The starting design was a 92-residue minibinder that sat against large ribosomal subunit protein uL11 with two helices and the loop between them. All structures and binding effects described here were predicted by computation, and none was measured.

Target sequence: MAKKVQAYVKLQVAAGMANPSPPVGPALGQQGVNIMEFCKAFNAKTDSIEKGLPIPVVITVYADRSFTFVTKTPPAAVLLKKAAGIKSGSGKPNKDKVGKISRAQLQEIAQTKAADMTGADIEAMTRSIEGTARSMGLVVED

Starting design: EREFTKEERRLLRKAFDFIDAAEEYYGNEPAKWSEKDKRIIIKYFKENIEYFREFFLDTRDKMKKEGKSPRKLERAFRKFEREHKKFKRENQ

Predicted complex (target, then binder):
């Protein structure tokens, strides 16, 4: 017998940094979920991820107050900043380049993002991610 | 919505001090709690000290493993736990 879903809670939580402060505590407390159990599980699941990276999470709350959750990959811009070693993008991307990224790194990011989607077109995603990189002021190199 | 009792305000303050000490370890700014959020979370603080103890112990152990002093966190949790114990006595 499948558990009956009571609610979905969608949050963005910093990797390794979940705790009962807003938005996590009030959102889950309102649903009657064990806030600390979530924080512990989320922090364990994101332990291998750079601390503080914003992680989209969807929490499924069941009628018996148990929960499951899935994490999604960070946004492409976040992954590009990390891969290129930059803090922020360029205000003038055509003139002021802020870093470099390889095509291998673009491919890796595309493959990572494809895990969030059914039927992903890796080539189209790679082109989209390359466009994002260029709009941020990254130089794409081989 | 009713005003928080004096006892509830003390409990919230101690719980927030504890959470802020943990936030400092995790590299976050101190949390900003709306009045709505406070009303939601206070029920959880009243009933679930054991879960906060588990969170405290886990965070403390991580700090020690990284060579960071857990003294501020320990002090904050001790004050929260003491206030929680006092709250339970006064409201039984």
């Amino acid at each position: 017998m499948a558990k009956k879903v009571q609610a979905y809670v969608k949050l963005q939580v910093a990797a390794g940094m979940a705790n009962p402060s807003p938005p996590v505590g009030p959102a889950l407390g309102q649903q009657g979920v064990n806030i600390m159990e979530f924080c512990k599980a989320f922090n364990a699941k994101t332990d291998s991820i750079e601390k503080g990276l914003p992680i989209p999470v969807v929490i499924t709350v069941y009628a018996d107050r148990s929960f499951t959750f899935v994490t999604k990959t960070p946004p492409a811009a976040v992954l590009l900043k990390k891969a290129a070693g930059i803090k922020s993008g360029s205000g003038k991307p055509n003139k002021d380049k802020v870093g470099k990224i390889s095509r291998a790194q673009l491919q890796e990011i595309a493959q990572t993002k494809a895990a969030d989607m059914t039927g992903a077109d890796i080539e189209a995603m790679t082109r989209s991610i390359e466009g994002t990189a260029r709009s941020m002021g990254l130089v794409v190199e081989d | 919505e009713r005003e928080f009792t004096k006892e509830e305000r003390r409990l919230l303050r101690k719980a927030f001090d504890f959470i802020d000490a943990a936030e400092e370890y995790y590299g976050n700014e101190p949390a900003k709690w709306s009045e709505k959020d406070k009303r939601i979370i206070i029920k959880y603080f009243k009933e679930n000290i054991e879960y906060f103890r588990e969170f405290f112990l886990d965070t403390r152990d991580k700090m020690k493993k990284e060579g960071k002093s857990p003294r501020k966190l320990e002090r904050a949790f001790r004050k929260f736990e003491r206030e929680h114990k006092k709250f339970k006595r006064e409201n039984q």

The binder's first helix lay along a target loop, meeting M17, N19, P20 and S21. Binder W33, in the connecting loop, rested on the target's proline-rich stretch from P20 to P26, and the second helix extended across the target's G25, P26, G29, Q30 and N34 to M36. Each step mutated the template, meaning the best design so far, and was compared with it.

## Step 1: G27E/A31E

In the binder's loop, G27 had no lasting target contact and A31 grazed target S21 and P22. There was reason to expect that G27E/A31E weakened binding, so it was dropped. The variant could not be placed reliably. Lost glycine flexibility or added charge may have disturbed the loop.

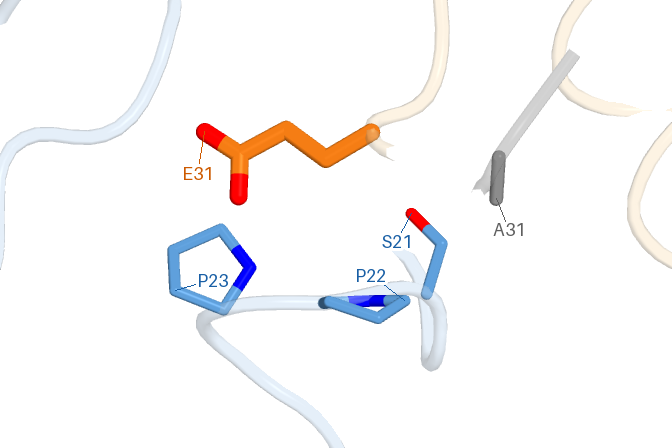
A31E overlaid on the template's pose near target S21, P22 and P23, with the old side chain gray, the new one orange and target residues blue. The close-ups each come from a single predicted structure, whose polar contacts are dashed; some don't hold up in repeat predictions, and the text doesn't count them.

## Step 2: D37M/Y44F

On the second helix, D37 rested on target P26, while Y44 lay against target N34 and I35 and hydrogen-bonded to the latter's backbone. Set against the template, D37M/Y44F was predicted to bind less well. No dependable pose emerged. Phenylalanine lacks the hydroxyl for that bond, though either mutation could have been responsible.

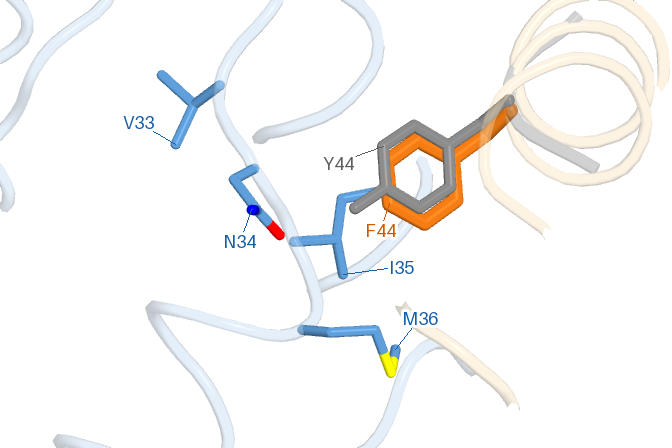
Y44F overlaid on the template's pose beside target V33 to M36.

## Step 3: F55T

F55, farther along the second helix, pressed against target N19 and M36. Modelling F55T suggested poorer binding. Its new contacts were uncertain, but threonine was probably too short to cover the same surface.

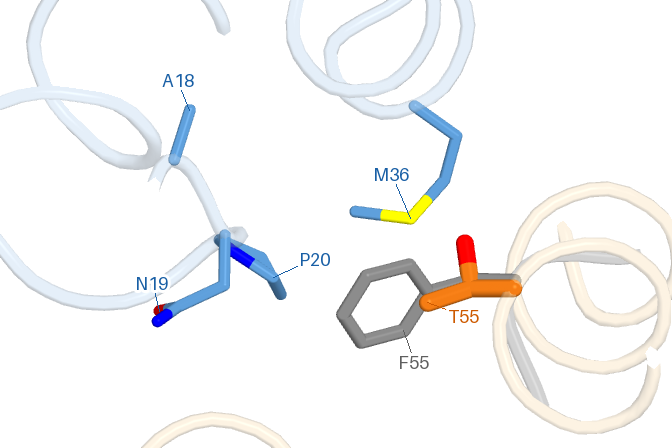
F55T overlaid on the template's pose near target N19, P20 and M36.

## Step 4: I40G

The second helix's I40 lay across target P26, G29 and Q30. I40G was expected to make binding neither stronger nor weaker, and the template stayed. Although the variant had no trustworthy pose, the result implied that this side chain contributed little overall.

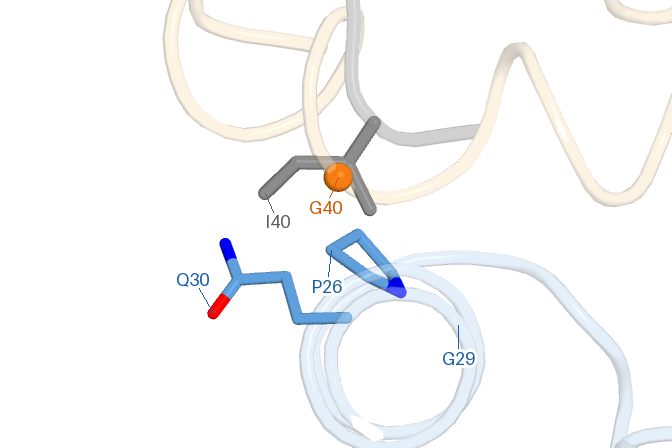
I40G opposite target P26, G29 and Q30.

## Step 5: F52L

F52, on the second helix, was packed against target P20 and M36. Compared with the template, F52L showed far superior predicted binding and replaced it. Leucine only brushed the same two residues, so added contact could not explain the gain. Perhaps the smaller hydrophobic side chain let its neighbours settle more comfortably.

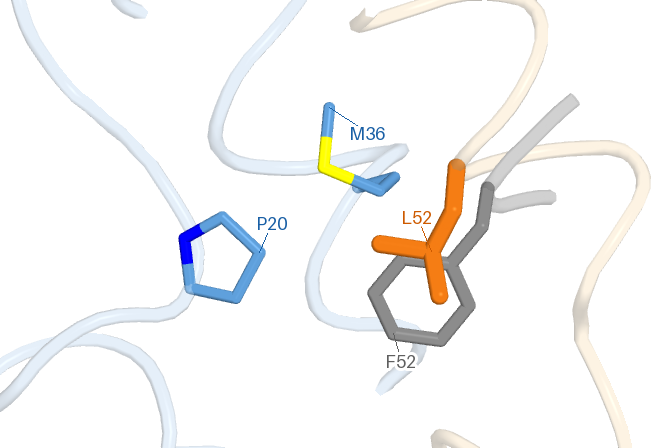
F52L beside target P20 and M36.

## Step 6: Y26I

In the new template, Y26 on the first helix leaned on target M17 and K51. The calculation for Y26I pointed to poorer binding. Isoleucine kept target M17 and traded K51 for G52, while binder Y44 lost its hydrogen bond to target N34 and its packing on M36. The short, branched side chain may have shifted how the binder sat.

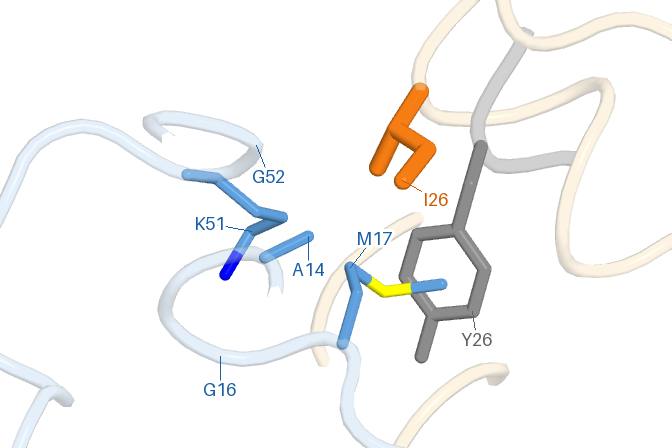
Y26I among target M17, K51 and G52.

## Step 7: I19D/Y51D

I19 on the first helix skimmed target N19, P20 and S21, and Y51 on the second covered target N34 and M36. There was reason to expect much weaker binding from I19D/Y51D. No reliable pose was found. Aspartate is costly to shield from water and poor in helices, which could have mattered at either site.

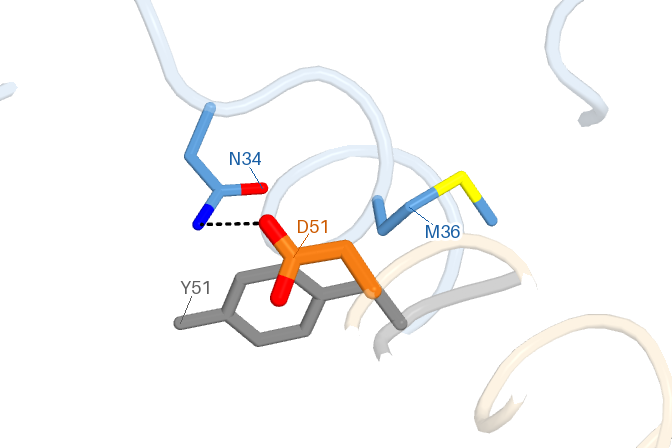
Y51D next to target N34 and M36.

## Step 8: N28L

The binder's loop residue N28 made only glancing contact with target M17. Against this template, N28L was computed to be far inferior in binding and was set aside. Leucine would ordinarily suit a methionine neighbour, and without a credible pose the loss went unexplained.

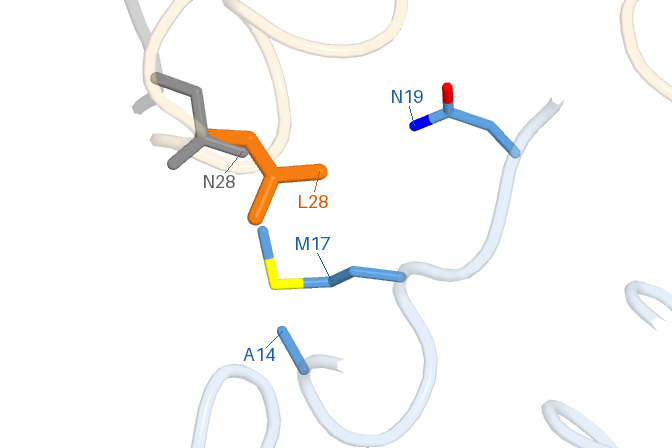
N28L overlaid on the template's pose near target A14, M17 and N19.

## Step 9: N48T

N48, on the second helix, just reached target N34. Evaluating N48T suggested much poorer binding. The variant's placement was unresolved, and so faint a contact hardly accounted for the drop. Threonine branches close to the backbone and may have strained the helix.

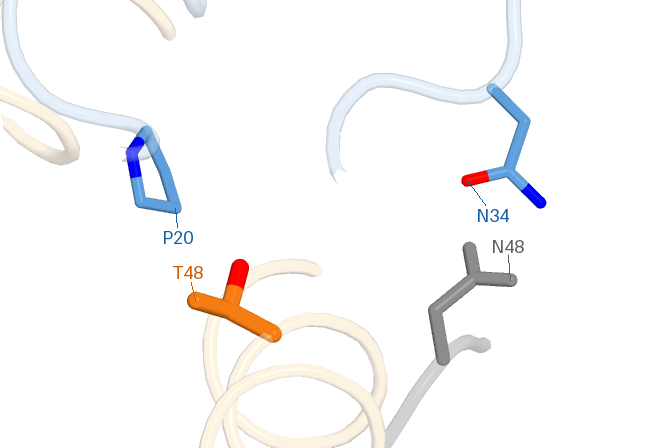
N48T overlaid on the template's pose near target P20 and N34.

## Step 10: I41E/Y44A

On the second helix, I41 sat over target G25, while Y44 packed against target I35 and M36 and hydrogen-bonded to N34 and the M36 backbone. I41E/Y44A was expected to weaken binding greatly. It gave no dependable pose. Both the charge at a nonpolar contact and the missing ring were plausible causes.

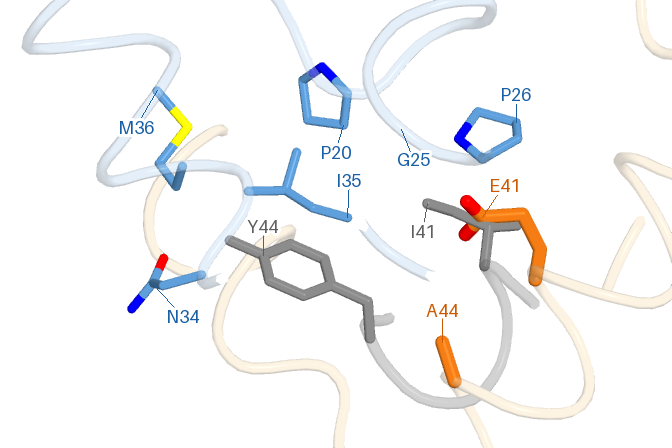
I41E/Y44A facing target G25 and N34 to M36.

## Step 11: I40W

Binder I40 still rested on target P26, G29 and Q30. Beside the template, I40W had far inferior predicted binding. Its contacts could not be established, but since glycine had been tolerated here, tryptophan was probably too bulky for the gap between binder and target helices.

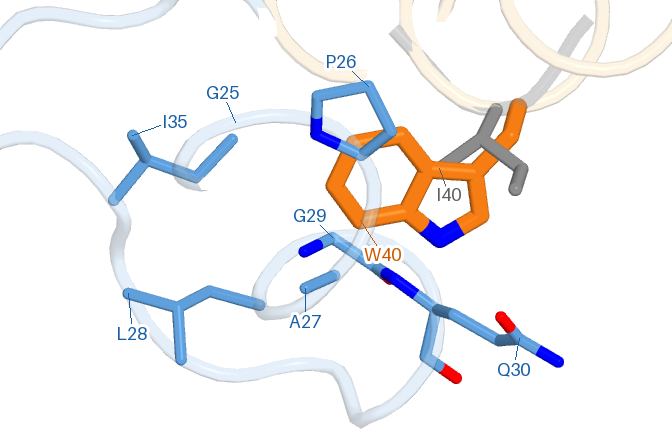
I40W overlaid on the template's pose against target G25 to Q30 and I35.

## Step 12: Y26Q

Binder Y26 lay against target M17 and K51. Modelling Y26Q suggested better binding, and it joined F52L in the template. Glutamine stayed on target M17 and added a hydrogen bond to N19. Its slender, flexible side chain seemed to fit this target loop better than tyrosine or isoleucine.

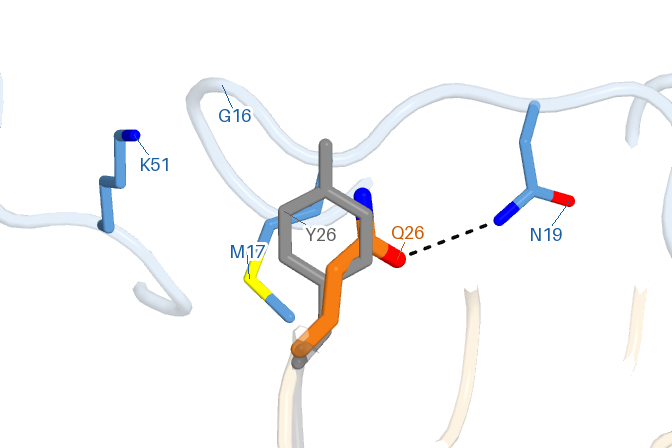
Y26Q with target M17, N19 and K51.

## Step 13: A22V/N28L

A22 on the first helix had no persistent target contact, and N28 in the loop grazed target M17. There was reason to expect stronger binding from A22V/N28L, and both mutations were carried forward. V22 brushed target N19, and L28 settled against target M17. Binder Q26 gained a hydrogen bond to that methionine's backbone, while binder E23 lost one to target N19.

N28L alone had fared much worse in step 8, so its effect apparently depended on A22V, the intervening Y26Q, or both.

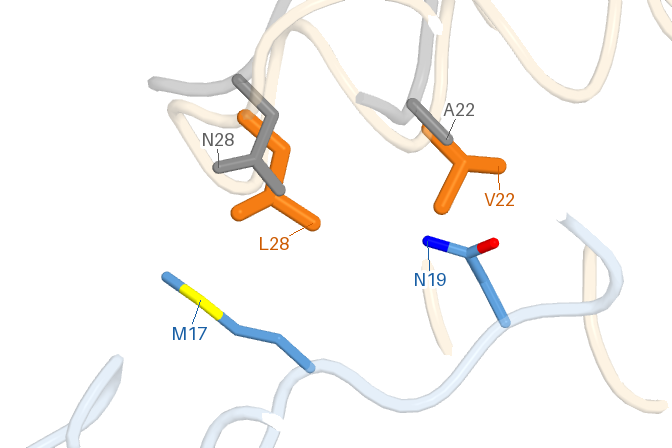
A22V/N28L around target M17 and N19.

## Step 14: Q26M/E66V

Binder Q26 packed against target M17 and hydrogen-bonded to its backbone and to N19, while E66 on the second helix formed a salt bridge with target K51. Predicted binding of Q26M/E66V was about level with the template's, so it was not adopted. M26 lay against target M17 and N19, and V66 made no lasting contact. Packing may have substituted for the hydrogen bonds, though the two mutations could also have offset each other.

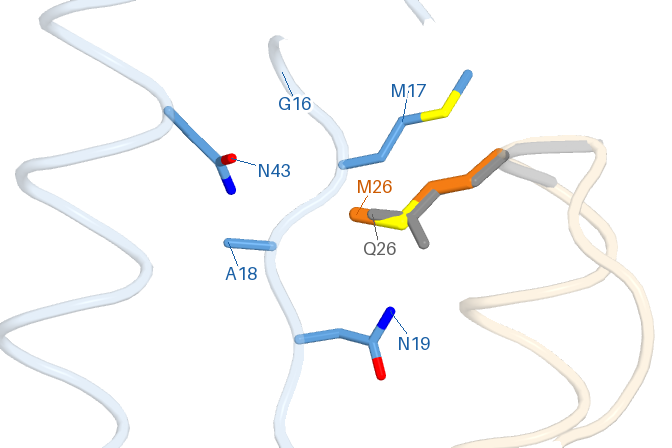
Q26M beside target G16 to N19 and N43.

## Step 15: Y44N

Binder Y44 covered target N34, I35 and M36, with hydrogen bonds to N34 and the M36 backbone. The calculation for Y44N indicated poorer binding. Asparagine bonded to the backbone of target V33 and I35 but packed only against I35.

Elsewhere, binder W33, I41 and F55 lost their packing on target P26, G25 and N19 respectively. Binder I41 and F45 met target P20, and binder K43 neared the like-charged target R65. The ring had probably helped to hold the wider interface in position.

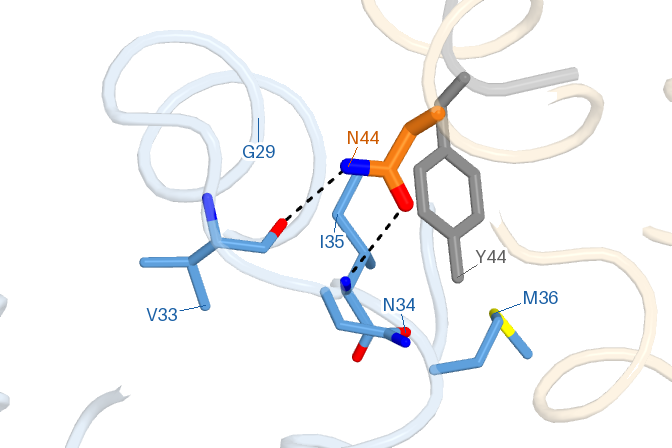
Y44N near target G29 and V33 to M36.

## Step 16: Y25W

Y25, on the first helix, lightly touched target K51. Y25W was expected to leave binding about the same, and the template was retained. Tryptophan made equally faint contact, so the larger ring apparently found nothing more to cover.

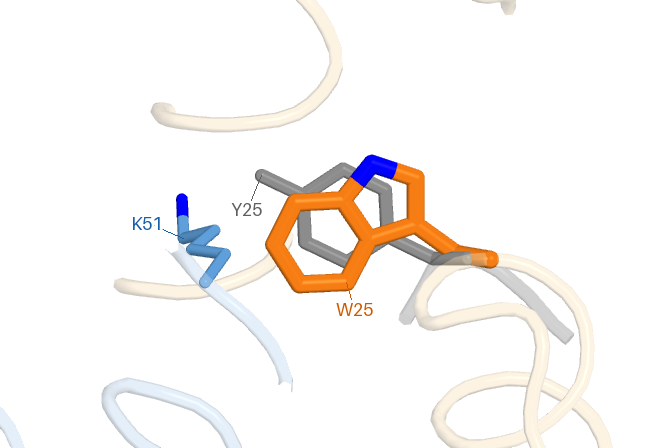
Y25W near target K51.

## Step 17: I40A/Y44E

Binder I40 spanned target P26, G29 and Q30, and binder Y44 held target N34 to M36. Set against the template, I40A/Y44E had inferior computed binding. A40 reached only target P26, while E44 packed against target I35 and M36 and bonded to their backbones. Binder D37 gained contact with target P22, and binder I41 with target I35. Given steps 4 and 15, losing the tyrosine was the likelier cause, though it was not isolated here.

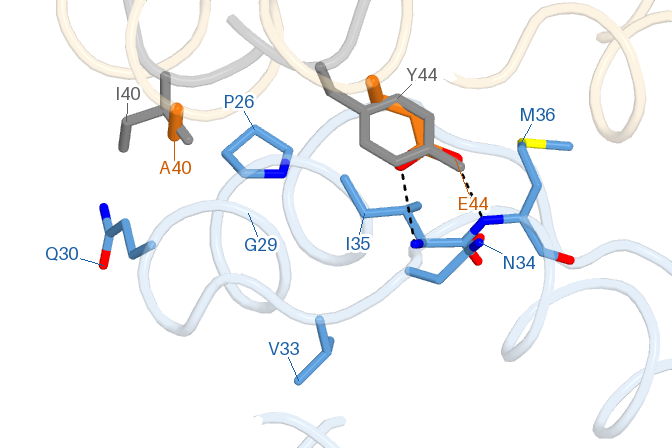
I40A/Y44E opposite target P26, G29, Q30 and V33 to M36.

## What the predictions favored

The best design was the template from step 13, carrying A22V/Y26Q/N28L/F52L, and it was predicted to bind far better than the start.

Final design: EREFTKEERRLLRKAFDFIDAVEEYQGLEPAKWSEKDKRIIIKYFKENIEYLREFFLDTRDKMKKEGKSPRKLERAFRKFEREHKKFKRENQ

Its interface was modelled with confidence and included salt bridges from binder E54 and E66 to target K40 and K51 respectively, although E54 also lay near the like-charged target E37.

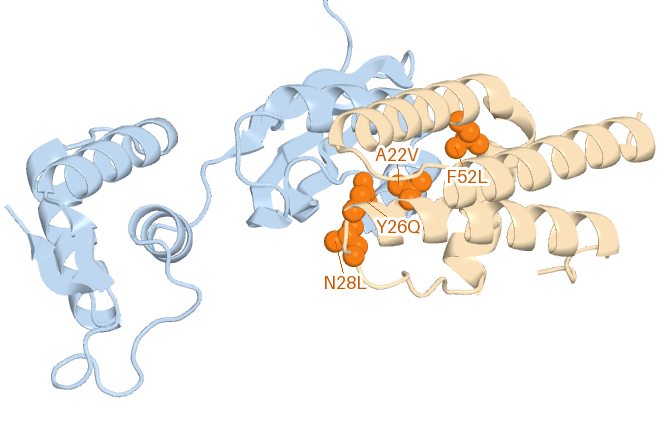
The final complex, with the target pale blue, the binder pale orange and the A22V/Y26Q/N28L/F52L side chains as orange spheres.

Around target N34 to M36, the predictions favored aromatic side chains at binder Y44 and F55, with Y51 retained beside them and leucine rather than phenylalanine at 52. Toward target M17 and N19, they favored a flexible, unbranched residue at binder position 26, glutamine or possibly methionine, and accepted L28 only in the company of V22 and Q26. Binder I19, W33 and I41 covered the target's proline-rich stretch and binder E23 hydrogen-bonded to target S21, though none of these was varied alone.

The predictions argued against tryptophan at binder position 40, isoleucine at 26, threonine at 48 or 55, and smaller polar residues at 44, even those that formed backbone hydrogen bonds. Every variant that added an acidic residue also fared worse, although each carried two mutations.